# Tuning an antibody Fv against a Marinomonas YHS domain protein

The target is a YHS domain protein from Marinomonas: MLFVLTLVFTAGVNAKKLNLDKDQLALEGYDPVSYFSEEPMKGYPALQIRHNQVLYYFENEENRLAFSENPEKYVPAYGGWCAWAMLDGDKVEVDPLSYKIINGKNHLYYNGFWGDTLAKWNKKAGKDGEQSLIDVADKEWAEID

The starting binder is an antibody Fv: VH: QVQLQESGPGLVKPSETLSLTCTVSGFSISDAILHWVRQAPGKGLEWLGVILDAGRTHYNTPFTSRLTISVDTSKNQFSLKLSSVTAADTAVYYCARELFMSFRHWGQGTLVTVSS VL: EIVLTQSPDFQSVTPKEKVTITCRASQSVGYDLHWYQQKPDQSPKLLIKHVSKLYSGIPSRFSGSGSGTDFTLTINSLEAEDAATYYCQQINSKTVTFGQGTKLEIK

Structure prediction before any mutation:
């Protein structure tokens, strides 16, 4: 038991580098619950929760409570890394306003000088089926450390 | 399946315009991020510029006044024009396709010599 | 603006030995650092993307590590076909730069 679970080699899932700032803040301070309503909203530092060492801000107390009751519903897919880049197992920064809710999970996308990856995702999803992209990205995320 | 092929004159006179074409296949050129890179004989790689989605271009600073990159989607081609060339522009010129900040596919390269 | 400096410029190597090539950036590039292999009279070939992720079809004897400004390419058991010039590359800003290259030759 101890030899297997304490081996550094099994820590990859629990030691994955997440898309956080220097203060361990997720989503650049956007409210993780707000993505599941009308639009993503910037959270306030005064309304926060730390979950599994990750800091989240909330726009209002109702959202903070909702997160506390079911955090895993609102935690972004792939540690908050770009879902388009995750098709190749790459950790790429995101625009917190570039997102898509897929299978009840928040997926984030790079959008910047080098392109709009949500648009590329939607085009490929139309050709290959969105679930096939999710299956590939999920597998890559599970294998990445 | 993905292919890039450079073509154009191998010899260009000083002060004239170097003109190259990269013909592509195996991907949609209209969605692609495409770069030009050159390598002087015996030297390292030098990035020239990029054409992105929607035809946006960005050029390496030393080339901003001389370089034009364009795309012709009907021919599956993108091209490079470098004006006012000198012997310093003698190099192998490569076209390359970028996916996620890495150059995944490269053409074979074409040598252009600038000489009287 | 970001300068990548590789070390060494040249190394004569023996098959089966471990080879280490370094790349130092003049400012942080985060994880936007990639490695290319160029054999004589060939175009460059992507070897490692985003510091440490082997590109499809690349042998597992190649590995990459580092972050920020200091990066390393390692060949754990050199083979004769690994004689080539190796380039690091960054694309962190709106410009692309390459290191000056490291040439490996077989003794």
């Amino acid at each position: 038991m101890l030899f297997v679970l304490t081996l550094v080699f099994t820590a990859g899932v629990n030691a994955k580098k997440l898309n956080l700032d220097k203060d361990q803040l997720a989503l650049e301070g956007y409210d993780p619950v707000s993505y599941f309503s009308e639009e993503p909203m910037k959270g306030y530092p005064a309304l926060q929760i730390r979950h599994n060492q990750v800091l989240y801000y909330f726009e209002n107390e109702e959202n903070r409570l909702a997160f506390s009751e079911n955090p895993e519903k609102y935690v972004p897919a792939y540690g908050g890394w770009c879902a388009w880049a995750m098709l190749d197992g790459d950790k790429v920064e995101v625009d917190p306003l570039s997102y898509k809710i897929i299978n009840g999970k928040n997926h984030l996308y790079y959008n910047g000088f080098w392109g709009d990856t949500l648009a590329k995702w939607n085009k490929k999803a139309g050709k290959d089926g969105e679930q096939s992209l999710i299956d590939v990205a999920d597998k890559e995320w599970a294998e990445i450390d | 399946q993905v292919q890039l092929q450079e073509s154009g004159p191998g010899l260009v006179k000083p002060s004239e315009t170097l003109s190259l074409t990269c013909t592509v296949s195996g991907f949609s050129i209209s969605d692609a991020i495409l770069h030009w890179v050159r390598q002087a004989p015996g030297k390292g790689l030098e990035w020239l510029g990029v054409i992105l989605d929607a035809g946006r271009t960005h050029y390496n600073t030393p080339f901003t006044s001389r370089l034009t990159i364009s795309v012709d989607t009907s021919k599956n081609q993108f091209s490079l024009k470098l004006s006012s060339v000198t012997a310093a522009d003698t190099a192998v010129y490569y076209c390359a396709r970028e996916l996620f900040m890495s150059f995944r596919h490269w053409g074979q390269g074409t040598l252009v010599t600038v000489s009287s | 603006e970001i300068v990548l400096t590789q070390s060494p410029d040249f190394q004569s190597v023996t098959p089966k030995e471990k080879v280490t090539i370094t790349c130092r950036a003049s400012q942080s590039v985060g994880y936007d650092l990639h490695w290319y292999q160029q054999k004589p009279d060939q175009s460059p070939k992507l070897l490692i993307k985003h510091v440490s992720k082997l590109y499809s079809g690349i042998p597992s004897r190649f590995s990459g590590s580092g972050s920020g400004t200091d990066f390393t390419l390692t060949i754990n058991s050199l083979e004769a076909e690994d004689a080539a010039t190796y380039y690091c590359q960054q694309i962190n800003s709106k410009t692309v730069t390459f290191g000056q290259g490291t040439k490996l030759e077989i003794k």

HC and LC mark the binder's heavy and light chains, and residues without a prefix belong to the target. Numbering is sequential along each chain, not an antibody scheme.

The site mixes aromatic and charged surfaces. A target loop presents F113 and W114 to both chains, while helical W84 and A85 meet CDR-H3. Acidic D88, D90 and E140 face basic binder residues, and K120 and K123 face HC aspartates. All structures and outcomes here are computed rather than measured, with each change judged from a predicted interface.

## Step 1: HC F100→L + LC V96→Y

HC F100, in CDR-H3, rests against W84 and A85, while LC V96, in CDR-L3, grazes W114. Predicted binding is reduced, so the starting design stays.

The variant has no reliable placement on the target. Leucine may cover W84 less well than a flat ring does, or tyrosine may crowd W114.

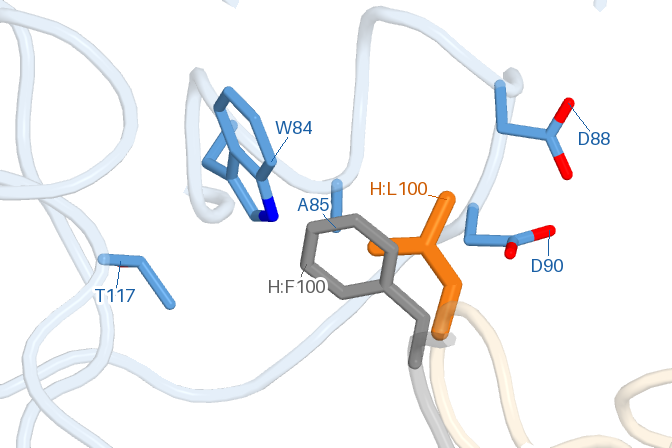
HC F100→L near W84 and A85, with the old side chain gray, the new one orange and target residues blue. In every panel, a dashed line is a polar contact in that particular model; some don't hold up in repeat predictions, and the text doesn't count them.

## Step 2: HC R56→E + HC M101→P

HC R56, in CDR-H2, hydrogen-bonds to the F113 backbone, and HC M101, in CDR-H3, lightly brushes Y110 and W114. The pair gives weaker predicted binding and is dropped.

The modelled complex is too uncertain to read. Glutamate cannot donate arginine's hydrogen bond, and proline restricts the backbone and could distort CDR-H3, but neither change is tested alone.

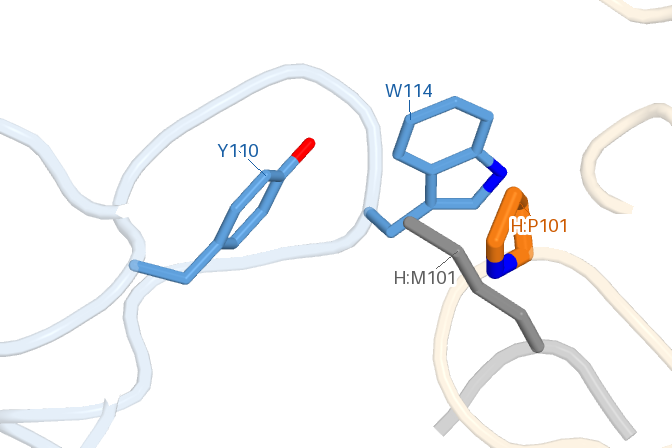
HC M101→P beside Y110 and W114.

## Step 3: HC D31→E + HC D53→Q

HC D31, in CDR-H1, forms a salt bridge with K123, as HC D53, in CDR-H2, does with K120. Predicted binding is weaker, and both aspartates stay.

No dependable arrangement emerges. Glutamine removes a charge and glutamate moves one farther out, so either could upset the pairing with these helical lysines.

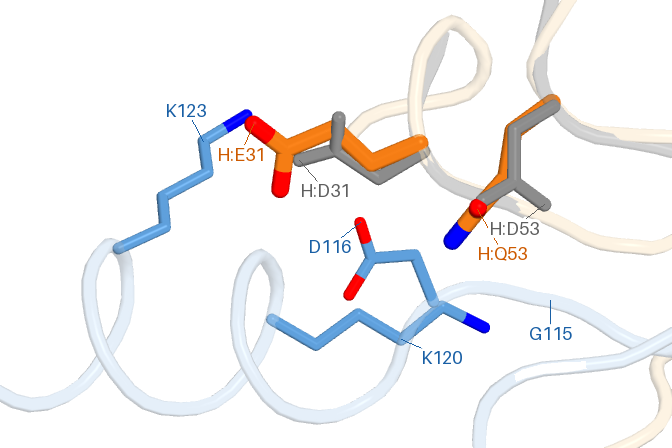
HC D31→E + HC D53→Q laid onto the earlier design's pose, near K120 and K123.

## Step 4: LC N92→K + LC T95→I

Neither of these CDR-L3 residues touches the target consistently. Predicted binding is improved, making this the best design so far.

LC K92 forms a salt bridge with E93, while LC I95 still has no steady partner. Nearby, LC I91 gains a backbone hydrogen bond to W114, and LC V96 settles against that tryptophan. The new charge pair is a plausible cause, though isoleucine may help by shaping the loop.

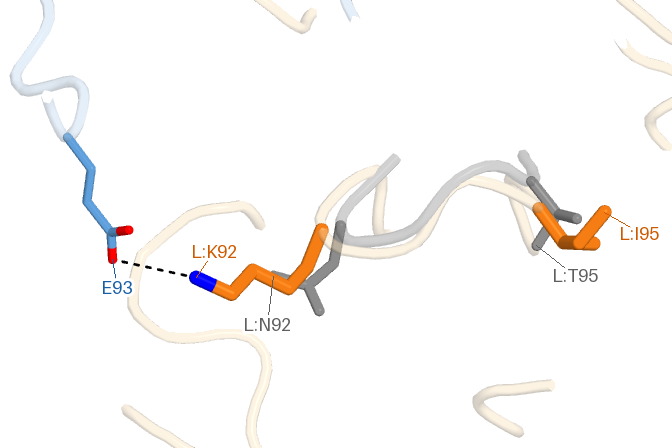
LC N92→K + LC T95→I, shown with E93.

## Step 5: HC M101→F

In the best design so far, HC M101 lies against Y110 and W114. Phenylalanine leaves predicted binding essentially unchanged, so methionine stays.

The ring keeps both partners and also reaches V92. There appears to be room for it, but extra contact does not guarantee a gain.

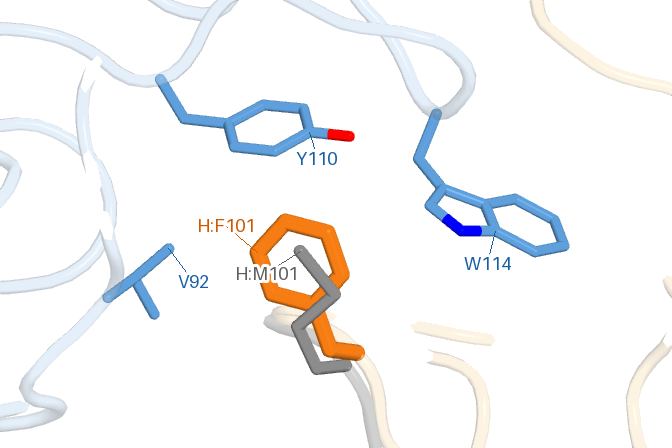
HC M101→F among V92, Y110 and W114.

## Step 6: HC M101→K

The same methionine, against Y110 and W114, now gives way to a positive side chain. Predicted binding is about the same, and the change is not kept.

Lysine touches W114 but loses Y110, and the LC I91 backbone hydrogen bond to W114 disappears. Its long hydrocarbon stem may partly stand in for methionine, though the contacts do not explain why these losses cost so little.

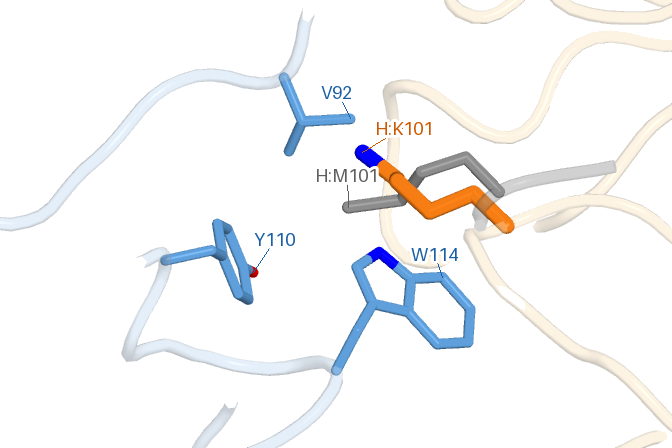
HC M101→K near V92, Y110 and W114.

## Step 7: HC R104→V + LC K94→L

HC R104, in CDR-H3, makes salt bridges with D88 and D90, and LC K94, in CDR-L3, leans on F113. Together the changes reduce predicted binding, and neither is carried forward.

Leucine still meets F113, but valine has no lasting contact with the target. Losing the positive charge opposite the aspartates is the likelier cause.

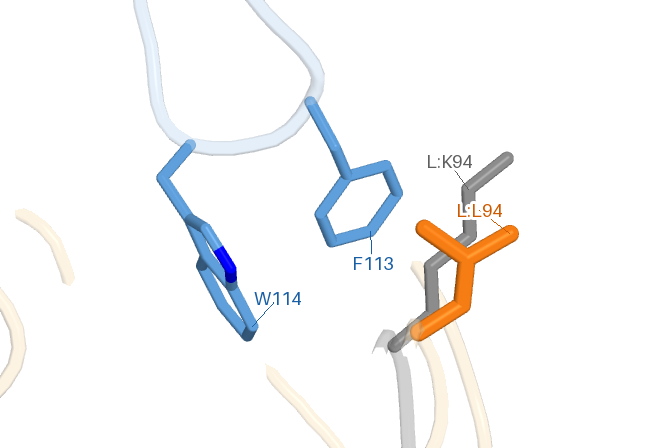
LC K94→L beside F113 and W114.

## Step 8: LC K49→H + LC K53→L

LC K49, a framework residue, pairs with D88 and D90 and hydrogen-bonds to the D88 backbone. LC K53, in CDR-L2, pairs with E140 and hydrogen-bonds to the G89 backbone. Predicted binding is far weaker, so both lysines remain.

The binder can no longer be placed with confidence. Histidine is shorter and mostly neutral, and leucine is nonpolar, so the acidic patch probably loses important partners. Each lysine's share is unknown.

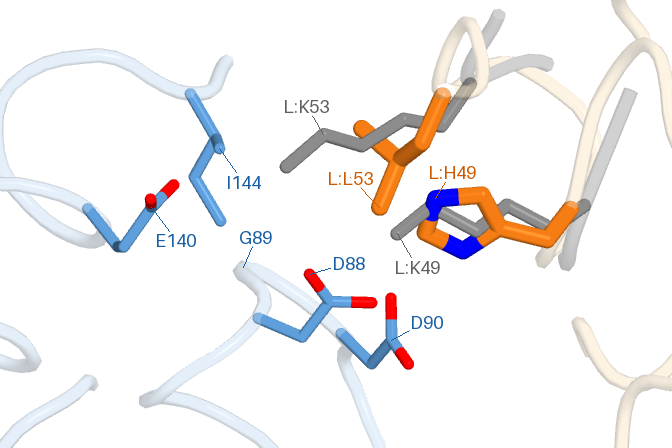
LC K49→H + LC K53→L near D88, G89, D90 and E140.

## Step 9: HC E98→Y + HC M101→D

Within CDR-H3, HC E98 only skims W114, while HC M101 sits against Y110 and W114. With this pair, predicted binding is reduced, and the step 4 design stands.

Tyrosine finds no steady contact, and aspartate gives up the aromatic packing and lies close to D90. Since lysine is tolerated at HC 101, like-charge repulsion seems a better explanation than polarity alone, although tyrosine may contribute.

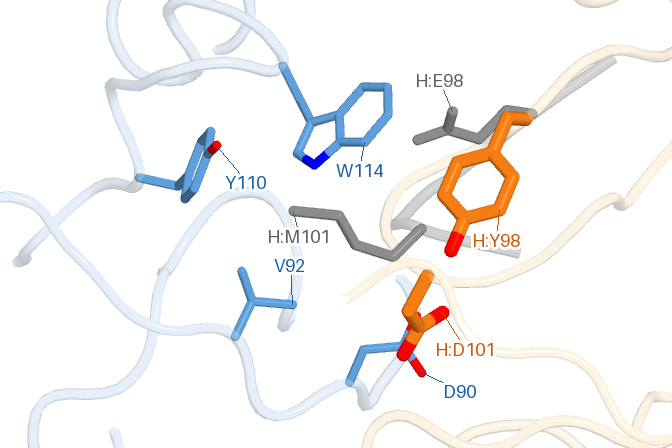
HC E98→Y + HC M101→D with D90, Y110 and W114.

## Step 10: LC I91→T + LC K94→S

LC I91 touches W114 and makes a backbone hydrogen bond to it, while LC K94 lies along F113. Predicted binding is stronger, and both changes are kept.

Threonine retains the hydrogen bond without the packing, and serine still touches F113. No new contact accounts for the gain; smaller side chains may simply let CDR-L3 fit more easily against the aromatic loop.

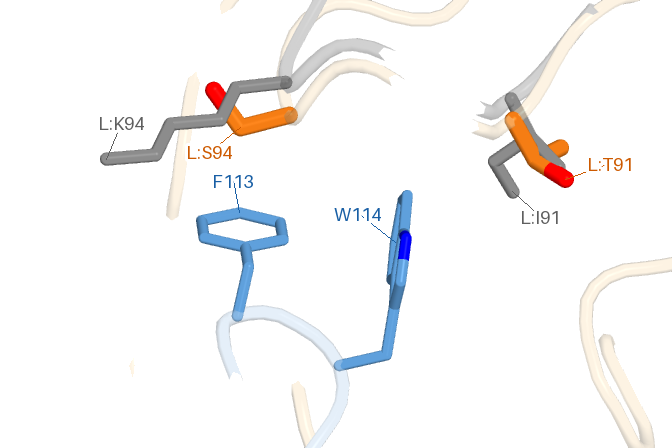
LC I91→T + LC K94→S beside F113 and W114.

## Step 11: HC R56→G + HC H58→K

In CDR-H2, HC R56 donates a hydrogen bond to the F113 backbone, and HC H58 presses on the same residue. The pair improves predicted binding and joins the best design so far.

Glycine makes no steady contact, and lysine takes over the packing against F113. The arginine's bond is thus dispensable here, which casts more suspicion on proline or the added negative charge in step 2. Glycine might relax the loop, but the contacts leave the gain unexplained.

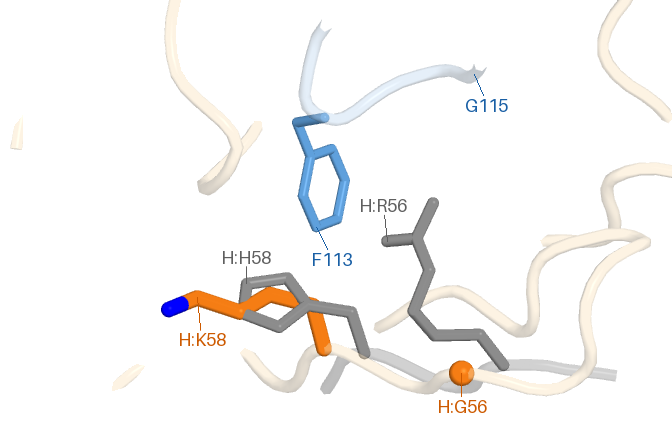
HC R56→G + HC H58→K near F113 and G115.

## Step 12: LC Y31→L

LC Y31, in CDR-L1, now rests on K17 and W81. Predicted binding is stronger with leucine, which is carried forward.

Leucine keeps both neighbors and adds K91, although elsewhere LC K53 loses a hydrogen bond to the D88 backbone. This lone change earns the credit, perhaps because a compact nonpolar side chain fits better among the tryptophan ring and the lysine stems.

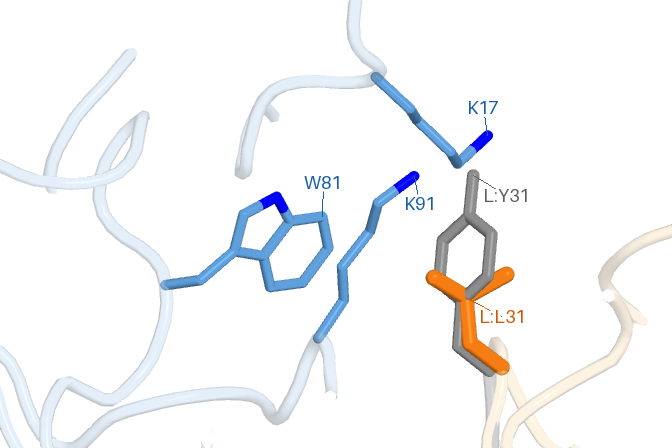
LC Y31→L among K17, W81 and K91.

## Step 13: HC F100→G + HC M101→F

HC F100 covers W84, A85 and D88, and HC M101 covers Y110 and W114. The result is weaker predicted binding, so the step 12 design stays.

Glycine merely brushes D90, while HC F101 again adds V92. LC K53 regains its bond to the D88 backbone, but LC K49 loses its salt bridge with D88. Because HC M101→F alone is neutral in step 5, removing the HC F100 ring is probably responsible.

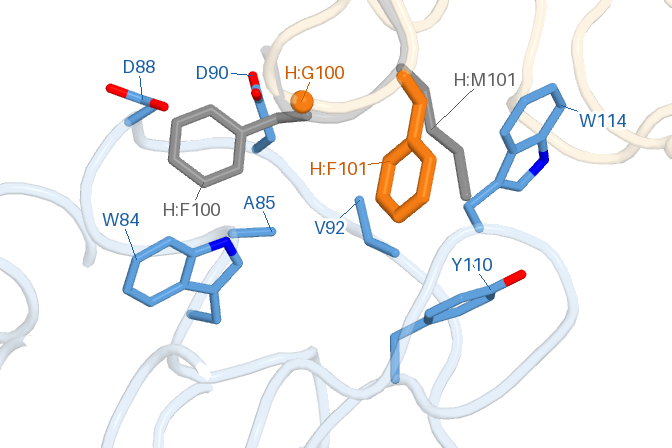
HC F100→G + HC M101→F with W84, A85, D88, V92, Y110 and W114.

## Step 14: HC E98→M + HC M101→F

HC E98 now lies against W114, and HC M101 touches Y110 and W114. Predicted binding is improved, and both changes are adopted.

HC M98 keeps the W114 contact, and HC F101 spans A85, V92, Y110 and W114. Packing also appears between HC I33 and W114, HC F100 and L87, and LC H50 and V92. Methionine probably suits the tryptophan better than a carboxylate, which is costly to shield from water. Step 5 points to that change or the combination, though it uses an earlier design.

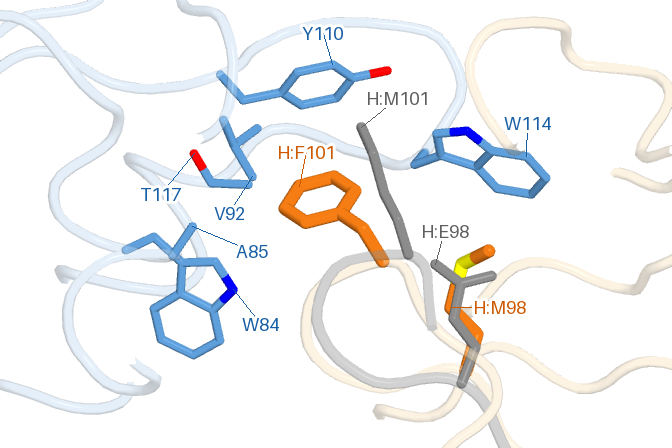
HC E98→M + HC M101→F with A85, V92, Y110 and W114.

## The final design

Step 14 gives the best design overall, with a confidently modelled interface and far stronger predicted binding than the start: VH: QVQLQESGPGLVKPSETLSLTCTVSGFSISDAILHWVRQAPGKGLEWLGVILDAGGTKYNTPFTSRLTISVDTSKNQFSLKLSSVTAADTAVYYCARMLFFSFRHWGQGTLVTVSS VL: EIVLTQSPDFQSVTPKEKVTITCRASQSVGLDLHWYQQKPDQSPKLLIKHVSKLYSGIPSRFSGSGSGTDFTLTINSLEAEDAATYYCQQTKSSIVTFGQGTKLEIK

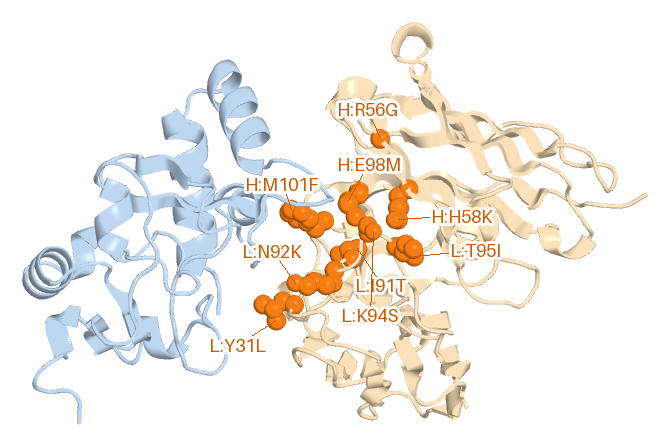
The final complex, with the target pale blue, the binder pale orange and side chains that differ from the start as orange spheres.

## What this target wants

The predictions favor largely nonpolar surroundings for F113 and W114, supplied by HC I33, HC H35, HC V50, HC L52, HC M98, HC F101 and LC V96, plus an aromatic HC F100 against W84. Nearby, they favor small polar LC T91 with LC S94, HC G56 with HC K58, and leucine at LC 31 beside W81.

They also favor complementary charges: LC K49 and HC R104 at the D88 and D90 patch, LC K53 at E140, LC K92 at E93, and HC D31 and HC D53 at K123 and K120.

The cautions come from paired changes, so individual blame is uncertain. The predictions argue most strongly against replacing LC K49 and LC K53 together. They also discourage disturbing the HC salt bridges, shrinking HC F100, placing aspartate or proline at HC 101, and putting a bulky tyrosine at HC 98 or LC 96.